# Editing a nanobody against an ArsR family transcriptional regulator

The surface covered by this nanobody was a helix and the strands beside it, on an ArsR family transcriptional regulator from Alphaproteobacteria. Exposed hydrophobic side chains lay there among several aspartates. All structures and outcomes described here were computed, not measured, with each design judged on its predicted interface.

Target sequence: MIWPVRQVATEKRRLEVLRYLASVGGYEANASLIKEHLRYVGVPTSGDELDACLMWLADFDLVIPRRFVYSANAGQSSELIVRVTETGRDVAQGYQAVPGIMQPDP

Starting nanobody: QVQLQESGGGLVQPGGSLRLSCAASGFTFSSTNFRWYRQAPGEEREFVAFIGKSTGWTNYADSVKGRFTISRDNGKNTLYLQMNSLKPEDTAVYFCVAALEPGERSWGQGTQVTVSS

Here is the predicted structure of the unmutated complex.
């Protein structure tokens, strides 16, 4: 594994999370939908990789992850819901650059 | 001056419990995301747990899920790690980590946890 290739994938993953969330109504989605989008755009992402990405993005106030707990037929279930912030939308659209995030194409 | 000071480490038998504390100063604690990392000899630092500033979202490495609990007391500027059901594999130096600026993290000096019979 070469560190430049790993860094490019990491930076693209961060951008594509923000772009996806900026594109959906309500600016939030569950983690499973985010993973599916990432697979679609060519950045397949494990659960651990997504968690690291979301924690990194949360550090810079680009996303707000939250655990949503609800009752289901077999008891309690939980789901990770991620909301993109206004700043996160600006980054997704290229209006603001953040080191460690790939810049979007014009 | 940013300071992070861990405490509560020590020697414990397998199956035992420890609570680590991280006293923080020099920045606005309540506006900061925190992590615990650990490092065993000869290994790279490993993520253990995360706690967020806004929603209190927590996340854990699979190896500690269900056994460790991260928490924070914003009134005391203190981060905690409750460690239960300790295993020899948990032996490491444990660091608290604050995310202060984009791309910047402040690390404590670490506290040793040794799990041995």
């Amino acid at each position: 594994m070469i560190w430049p290739v790993r860094q490019v994938a990491t930076e693209k993953r961060r951008l594509e999370v923000l772009r996806y969330l900026a594109s959906v109504g309500g600016y939030e989605a569950n983690a499973s939908l985010i993973k599916e989008h990432l697979r679609y755009v060519g950045v397949p992402t494990s659960g651990d990789e997504l968690d690291a990405c979301l924690m990194w993005l949360a550090d810079f106030d680009l996303v707000i992850p939250r655990r949503f707990v609800y009752s289901a037929n077999a008891g309690q279930s939980s789901e990770l819901i991620v909301r993109v912030t206004e700043t996160g939308r600006d980054v997704a659209q290229g209006y603001q650059a953040v080191p460690g995030i790939m810049q979007p194409d014009p | 001056q940013v300071q992070l000071q861990e405490s509560g480490g020590g020697l414990v038998q397998p199956g035992g419990s420890l609570r680590l504390s991280c006293a923080a100063s020099g920045f606005t604690f309540s506006s900061t995301n925190f992590r615990w990392y650990r490092q065993a000899p000869g290994e790279e630092r490993e993520f253990v747990a995360f706690i967020g500033k806004s929603t209190g979202w927590t996340n854990y490495a699979d190896s500690v899920k269900g056994r460790f609990t991260i928490s924070r007391d914003n009134g005391k500027n203190t981060l905690y790690l409750q460690m239960n059901s300790l295993k020899p594999e948990d032996t490491a130096v444990y660091f608290c980590v604050a995310a202060l600026e984009p791309g910047e993290r402040s690390w404590g000096q670490g506290t040793q946890v040794t799990v041995s019979s």

Residues are numbered sequentially along each chain, without an antibody numbering scheme. Edits always refer to the nanobody, and each step was made on, and compared with, the working design, the best one up to that point.

## Step 1: A99N + R105H

In CDR3, A99 rested against the target's D59, and R105 formed a salt bridge with the same aspartate. With both replaced, the modelled interface improved, and the pair entered the working design. N99 kept the packing and added a hydrogen bond to D59, while H105 exchanged the salt bridge for a hydrogen bond. Compact polar donors may suit this carboxylate, although neither edit could be credited alone.

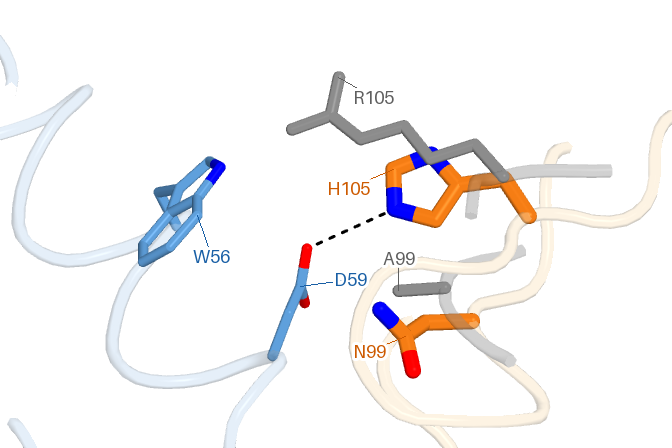
A99N + R105H near target W56 and D59, with old side chains in gray, new ones in orange and target residues in blue. These views use one predicted model apiece and draw its polar contacts as dashes; the description keeps to bonds found in a majority of the models.

## Step 2: N99H + H105R

Both N99 and H105 were hydrogen-bonded to the target's D59. Editing them together brought a large predicted loss, and the variant could not be placed reliably on the target. Since the starting design had accommodated R105, crowding by histidine at 99 was a plausible but untested cause.

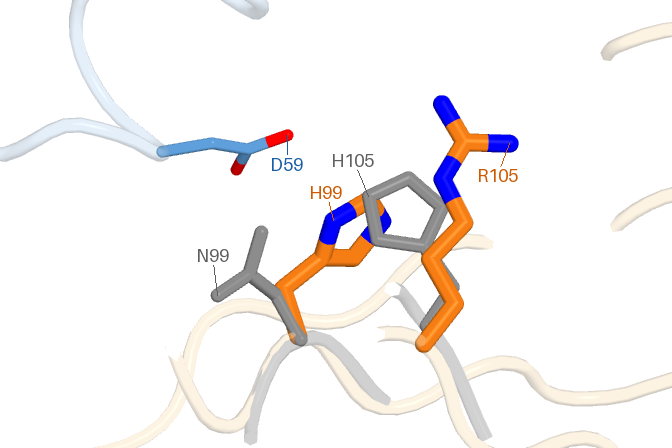
N99H + H105R beside target D59, overlaid on the earlier design's pose.

## Step 3: N33D + P102Y

N33 in CDR1 hydrogen-bonded to the target's D59, and P102 in CDR3 lay against the target's F60. The double variant came out far behind in the prediction, with no dependable binding geometry. An aspartate at 33 might repel D59, and tyrosine might disturb the loop, but the two effects were not separated.

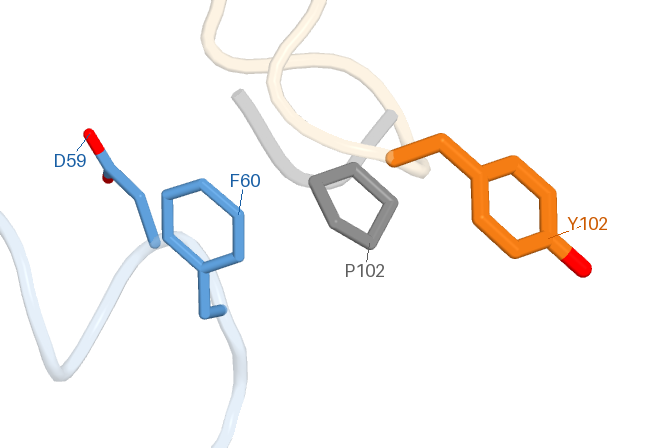
P102Y near target D59 and F60, superimposed on the earlier design's pose.

## Step 4: P102V

The proline contacting the target's F60 was next changed alone, to valine. Computed binding fell sharply, and the nanobody's position became uncertain. Valine is also small and hydrophobic, which suggested that proline's ring shape or its restraint of the backbone mattered.

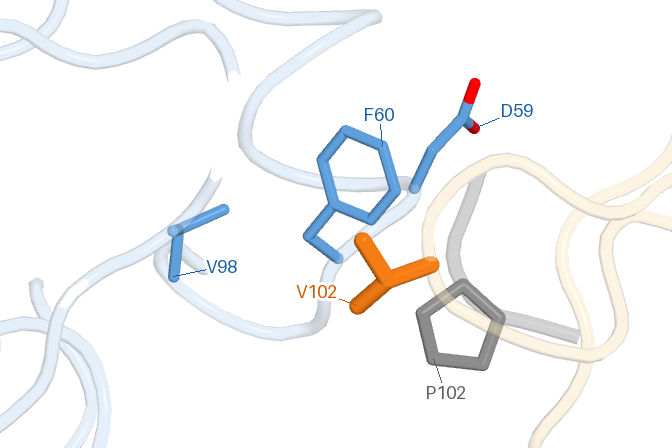
P102V with target D59, F60 and V98.

## Step 5: T32S

T32 in CDR1 had no persistent contact with the target. Serine outperformed it in silico and was carried forward. S32 made no stable contact either, and the hydrogen bond between the nanobody's N99 and the target's D59 disappeared, so the contacts did not explain the gain.

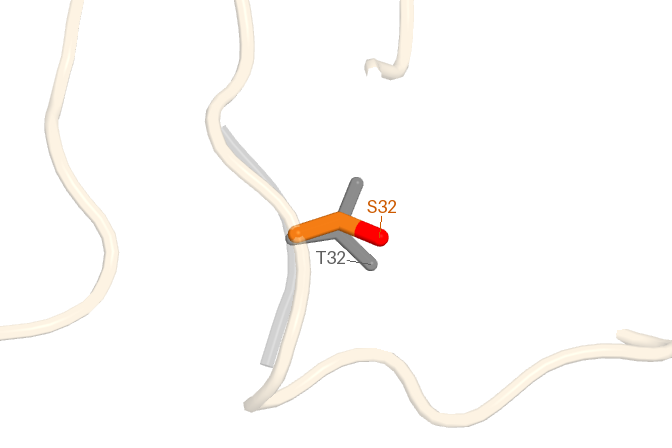
T32S, with no target residue close enough to be drawn.

## Step 6: H105Y

H105, hydrogen-bonded to the target's D59, was replaced by tyrosine. The prediction was essentially unchanged, and histidine stayed. Y105 kept a hydrogen bond to D59 and also packed against it, suggesting that either polar ring could serve here.

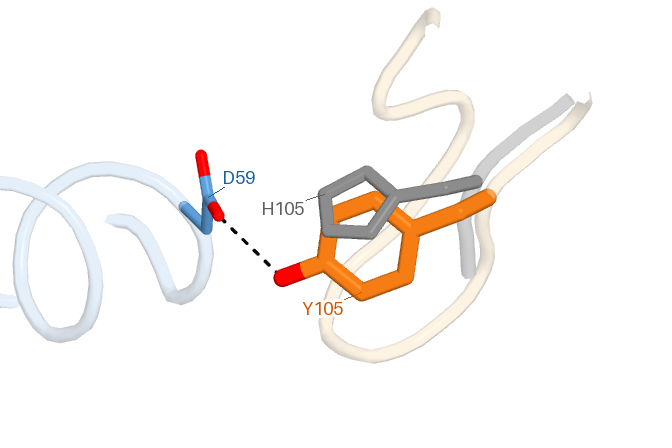
H105Y beside target D59.

## Step 7: K53N

K53 in CDR2 formed a salt bridge with D61, in a loop of the target. With asparagine in its place, the modelled interface deteriorated. N53 had no lasting contact with the target, probably because it lacked both the reach and the positive charge of lysine.

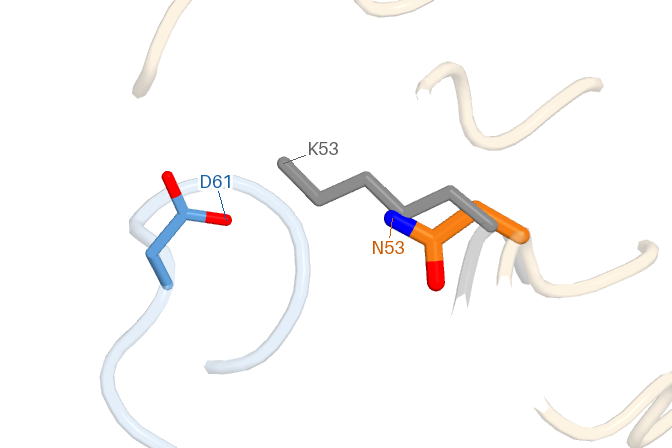
K53N and target D61.

## Step 8: F50N

F50 in CDR2 packed against M55 on the target's helix. Substituting asparagine caused a large predicted loss and left no reliable model of the complex. A small polar amide was probably a poor replacement for the broad ring that had covered the methionine.

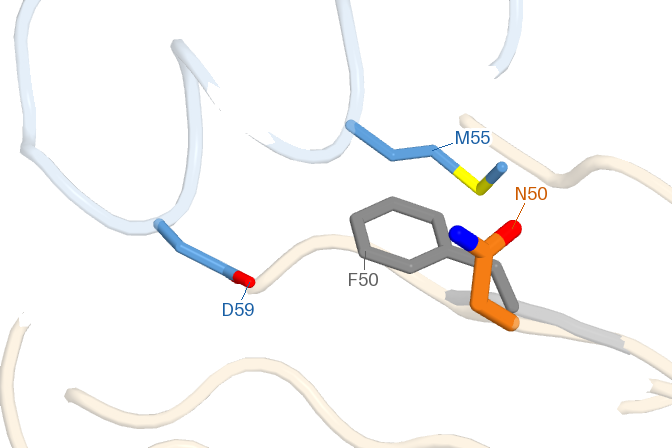
F50N near target M55 and D59, laid onto the earlier design's pose.

## Step 9: G52H

G52 in CDR2 had no side chain and no consistent contact with the target. Histidine at this position came out ahead in the prediction and joined the working design. H52 packed against the target's P65, while the nanobody's T55 gained packing on P65 and its W57 on the target's D51. The ring appeared to fill unused space and may have seated CDR2 more snugly.

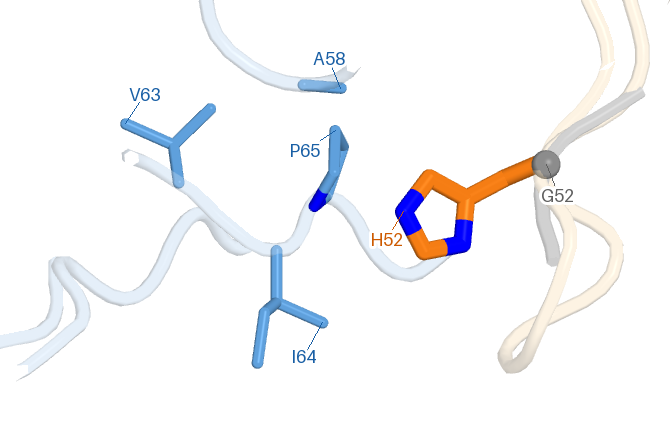
G52H with target A58, V63, I64 and P65.

## Step 10: N99S + G103E

In CDR3, N99 now only packed against the target's D59, and G103 grazed D59 and F60. Computed binding held level after the two edits, and neither was retained. S99 hydrogen-bonded to D59, and E103 lay against F60. Any benefit might have been offset by placing a negative charge near the aspartate.

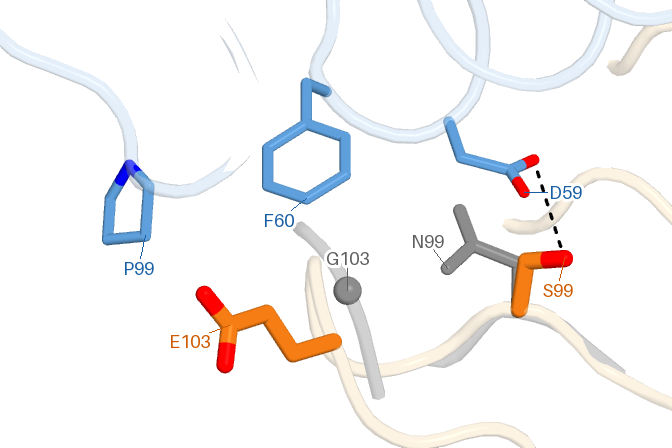
N99S + G103E with target D59, F60 and P99.

## Step 11: F50I + T55L

F50 covered the target's M55, while T55, also in CDR2, hydrogen-bonded to the backbone of the target's P65 and packed on P65 and R66. The variant underperformed badly in silico, and no trustworthy arrangement of the chains emerged. The edits removed both an aromatic ring and a hydroxyl, and either loss might have been responsible.

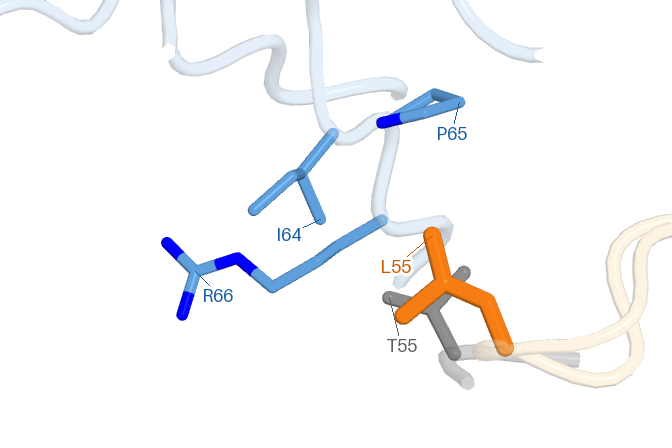
T55L beside target I64, P65 and R66.

## Step 12: W57I

W57 in CDR2 spanned the target's helix and strands, touching D51, L54, M55, P65 and L80. With isoleucine there, the modelled interface deteriorated severely, and the binding orientation was no longer well defined. Although hydrophobic, isoleucine was presumably too small to cover the same patch.

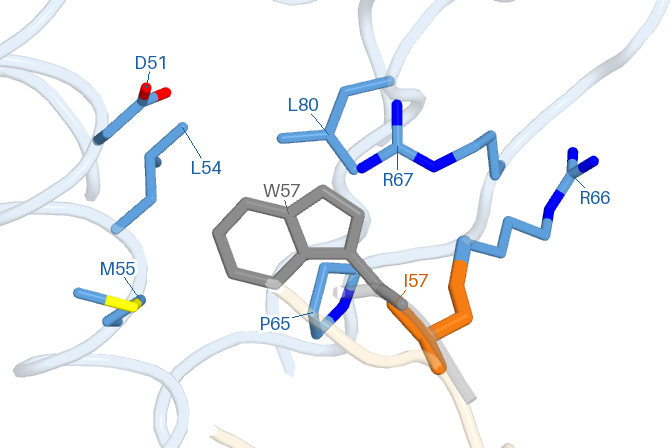
W57I with target D51, L54, M55, P65, R66, R67 and L80.

## Step 13: S54V

The nanobody's S54, in CDR2, only brushed the target's I64. Valine brought neither a predicted gain nor a loss, and serine remained. V54 formed no regular contact, consistent with a position at the rim of the interface.

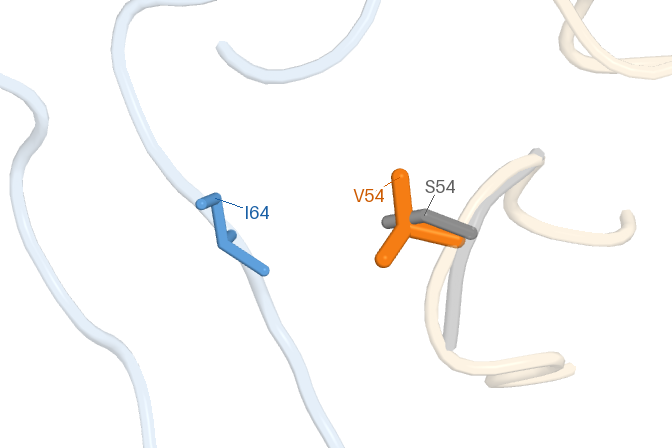
S54V near target I64.

## Step 14: N33L

N33, hydrogen-bonded to the target's D59, was changed to the similarly sized but nonpolar leucine. Computed binding went down steeply. L33 packed against the target's A58 but could not make the hydrogen bond. Position 33 therefore seemed to need a donor for the carboxylate, which the aspartate in step 3 had also lacked.

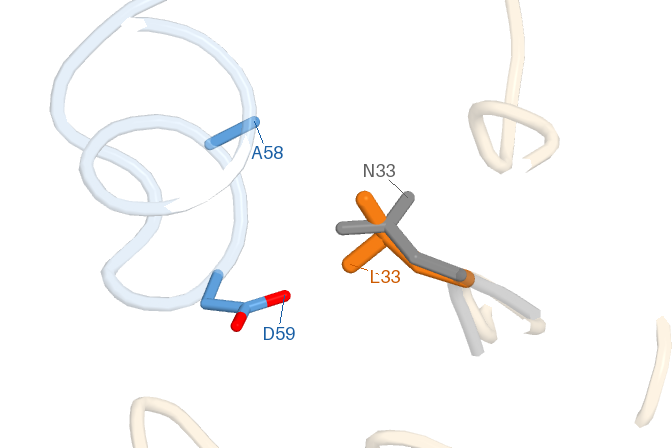
N33L with target A58 and D59.

## Step 15: S54L

The nanobody's S54, in marginal contact with the target's I64, was this time replaced by leucine. The variant drew level in the prediction and was not adopted. The leucine likewise only skimmed I64. Elsewhere, the nanobody's N33 gained a hydrogen bond to the backbone of target A58, and its G103 a backbone-to-backbone bond with target D59, without evident benefit.

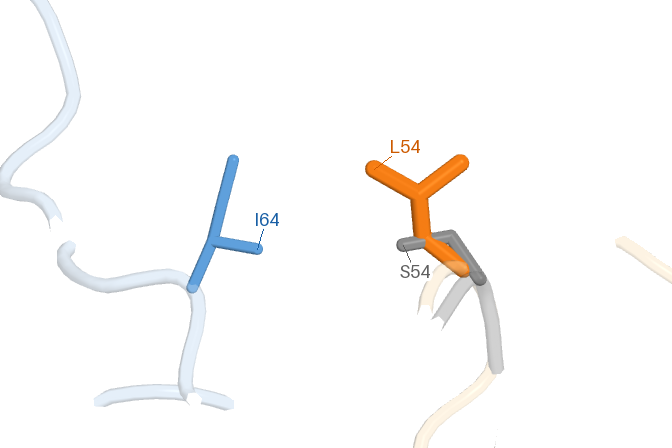
S54L near target I64.

## Step 16: W57R + N59D

W57 lay across the patch around the target's M55 and P65, and the nanobody's N59, also in CDR2, packed on the target's D51 and M55. The result was a large predicted loss, with the complex too uncertain to yield contacts. Arginine would bring charge onto a largely hydrophobic surface, and the new aspartate might repel D51. Step 12 suggested that losing the tryptophan could have been enough.

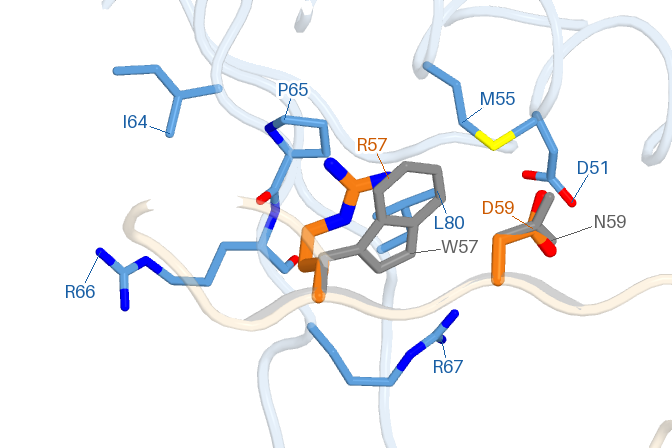
W57R + N59D on the earlier design's pose, with target D51, M55, I64, P65, R66, R67 and L80.

## Step 17: R35P

R35 in CDR1 formed a salt bridge with the target's D59. The proline variant came out far behind in the prediction. P35 made no sustained contact, the nanobody's H105 lost its hydrogen bond to D59, and its N59 lost contact with target D51. The nanobody's N99 gained a hydrogen bond to target D59 and packing on F60, and its P102 reached target V98, but these did not compensate. Loss of the charge pair was a likely cause, though proline may also have distorted the backbone.

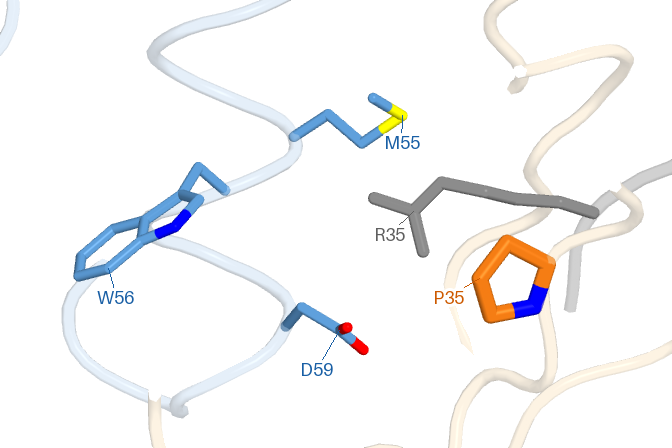
R35P with target M55, W56 and D59.

## Step 18: F50I

F50, which packed on the target's M55, was changed to isoleucine with T55 left intact. Computed binding dropped heavily, and the nanobody again had no well-determined placement. This edit alone could thus account for the result of step 11. Together with F50N, it suggested that M55 favored a large, flat ring, and that hydrophobicity alone was insufficient.

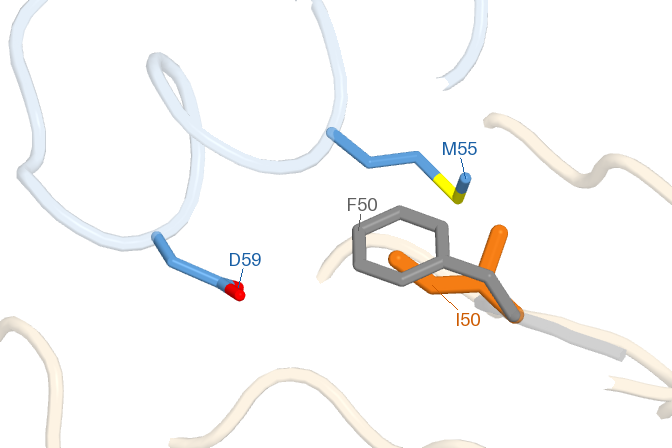
F50I near target M55 and D59.

## Step 19: H105Y

Tyrosine was tried again in place of H105, the hydrogen-bond partner of the target's D59, now with H52 present. The modelled interface was about as good as before, and histidine was kept. As in step 6, Y105 both hydrogen-bonded to D59 and packed against it, so the two rings again appeared interchangeable.

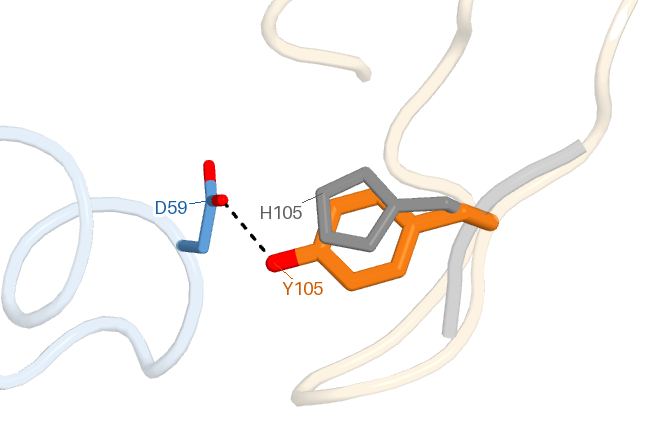
H105Y next to target D59.

## The final design

The best design overall was the one reached at step 9, carrying T32S + G52H + A99N + R105H. It far outperformed the starting nanobody in silico, and its interface was predicted with confidence.

Final nanobody: QVQLQESGGGLVQPGGSLRLSCAASGFTFSSSNFRWYRQAPGEEREFVAFIHKSTGWTNYADSVKGRFTISRDNGKNTLYLQMNSLKPEDTAVYFCVANLEPGEHSWGQGTQVTVSS

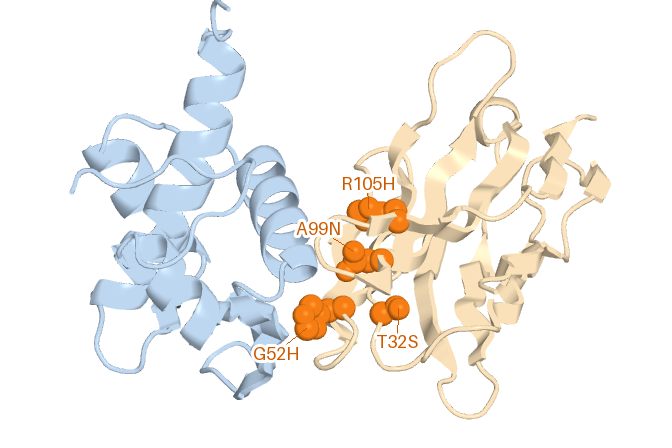
The whole final complex, with the target in pale blue, the nanobody in pale orange and the side chains that differ from the start as orange spheres.

## What the target wants from a binder

The predictions favored aromatic cover for the target's hydrophobic patch. The nanobody's F50 and framework F47 lay on target M55, W57 bridged from the helix to target P65 and L80, and H52 added a ring against P65. Of these, F47 was never varied.

The target's aspartates favored positive charges and hydrogen-bond donors. Target D59 was met by the nanobody's R35, N33 and a polar ring at 105, histidine or tyrosine, with N99 alongside. Target D61 paired with the nanobody's K53. Proline was preferred at nanobody position 102, against target F60. Serine was favored over threonine at 32 for reasons the contacts did not reveal, while position 54 accepted serine, valine or leucine.

The predictions argued against smaller, nonaromatic side chains at nanobody positions 50 and 57, removing the donor at 33, giving up the salt bridges from 35 and 53, and replacing the proline at 102.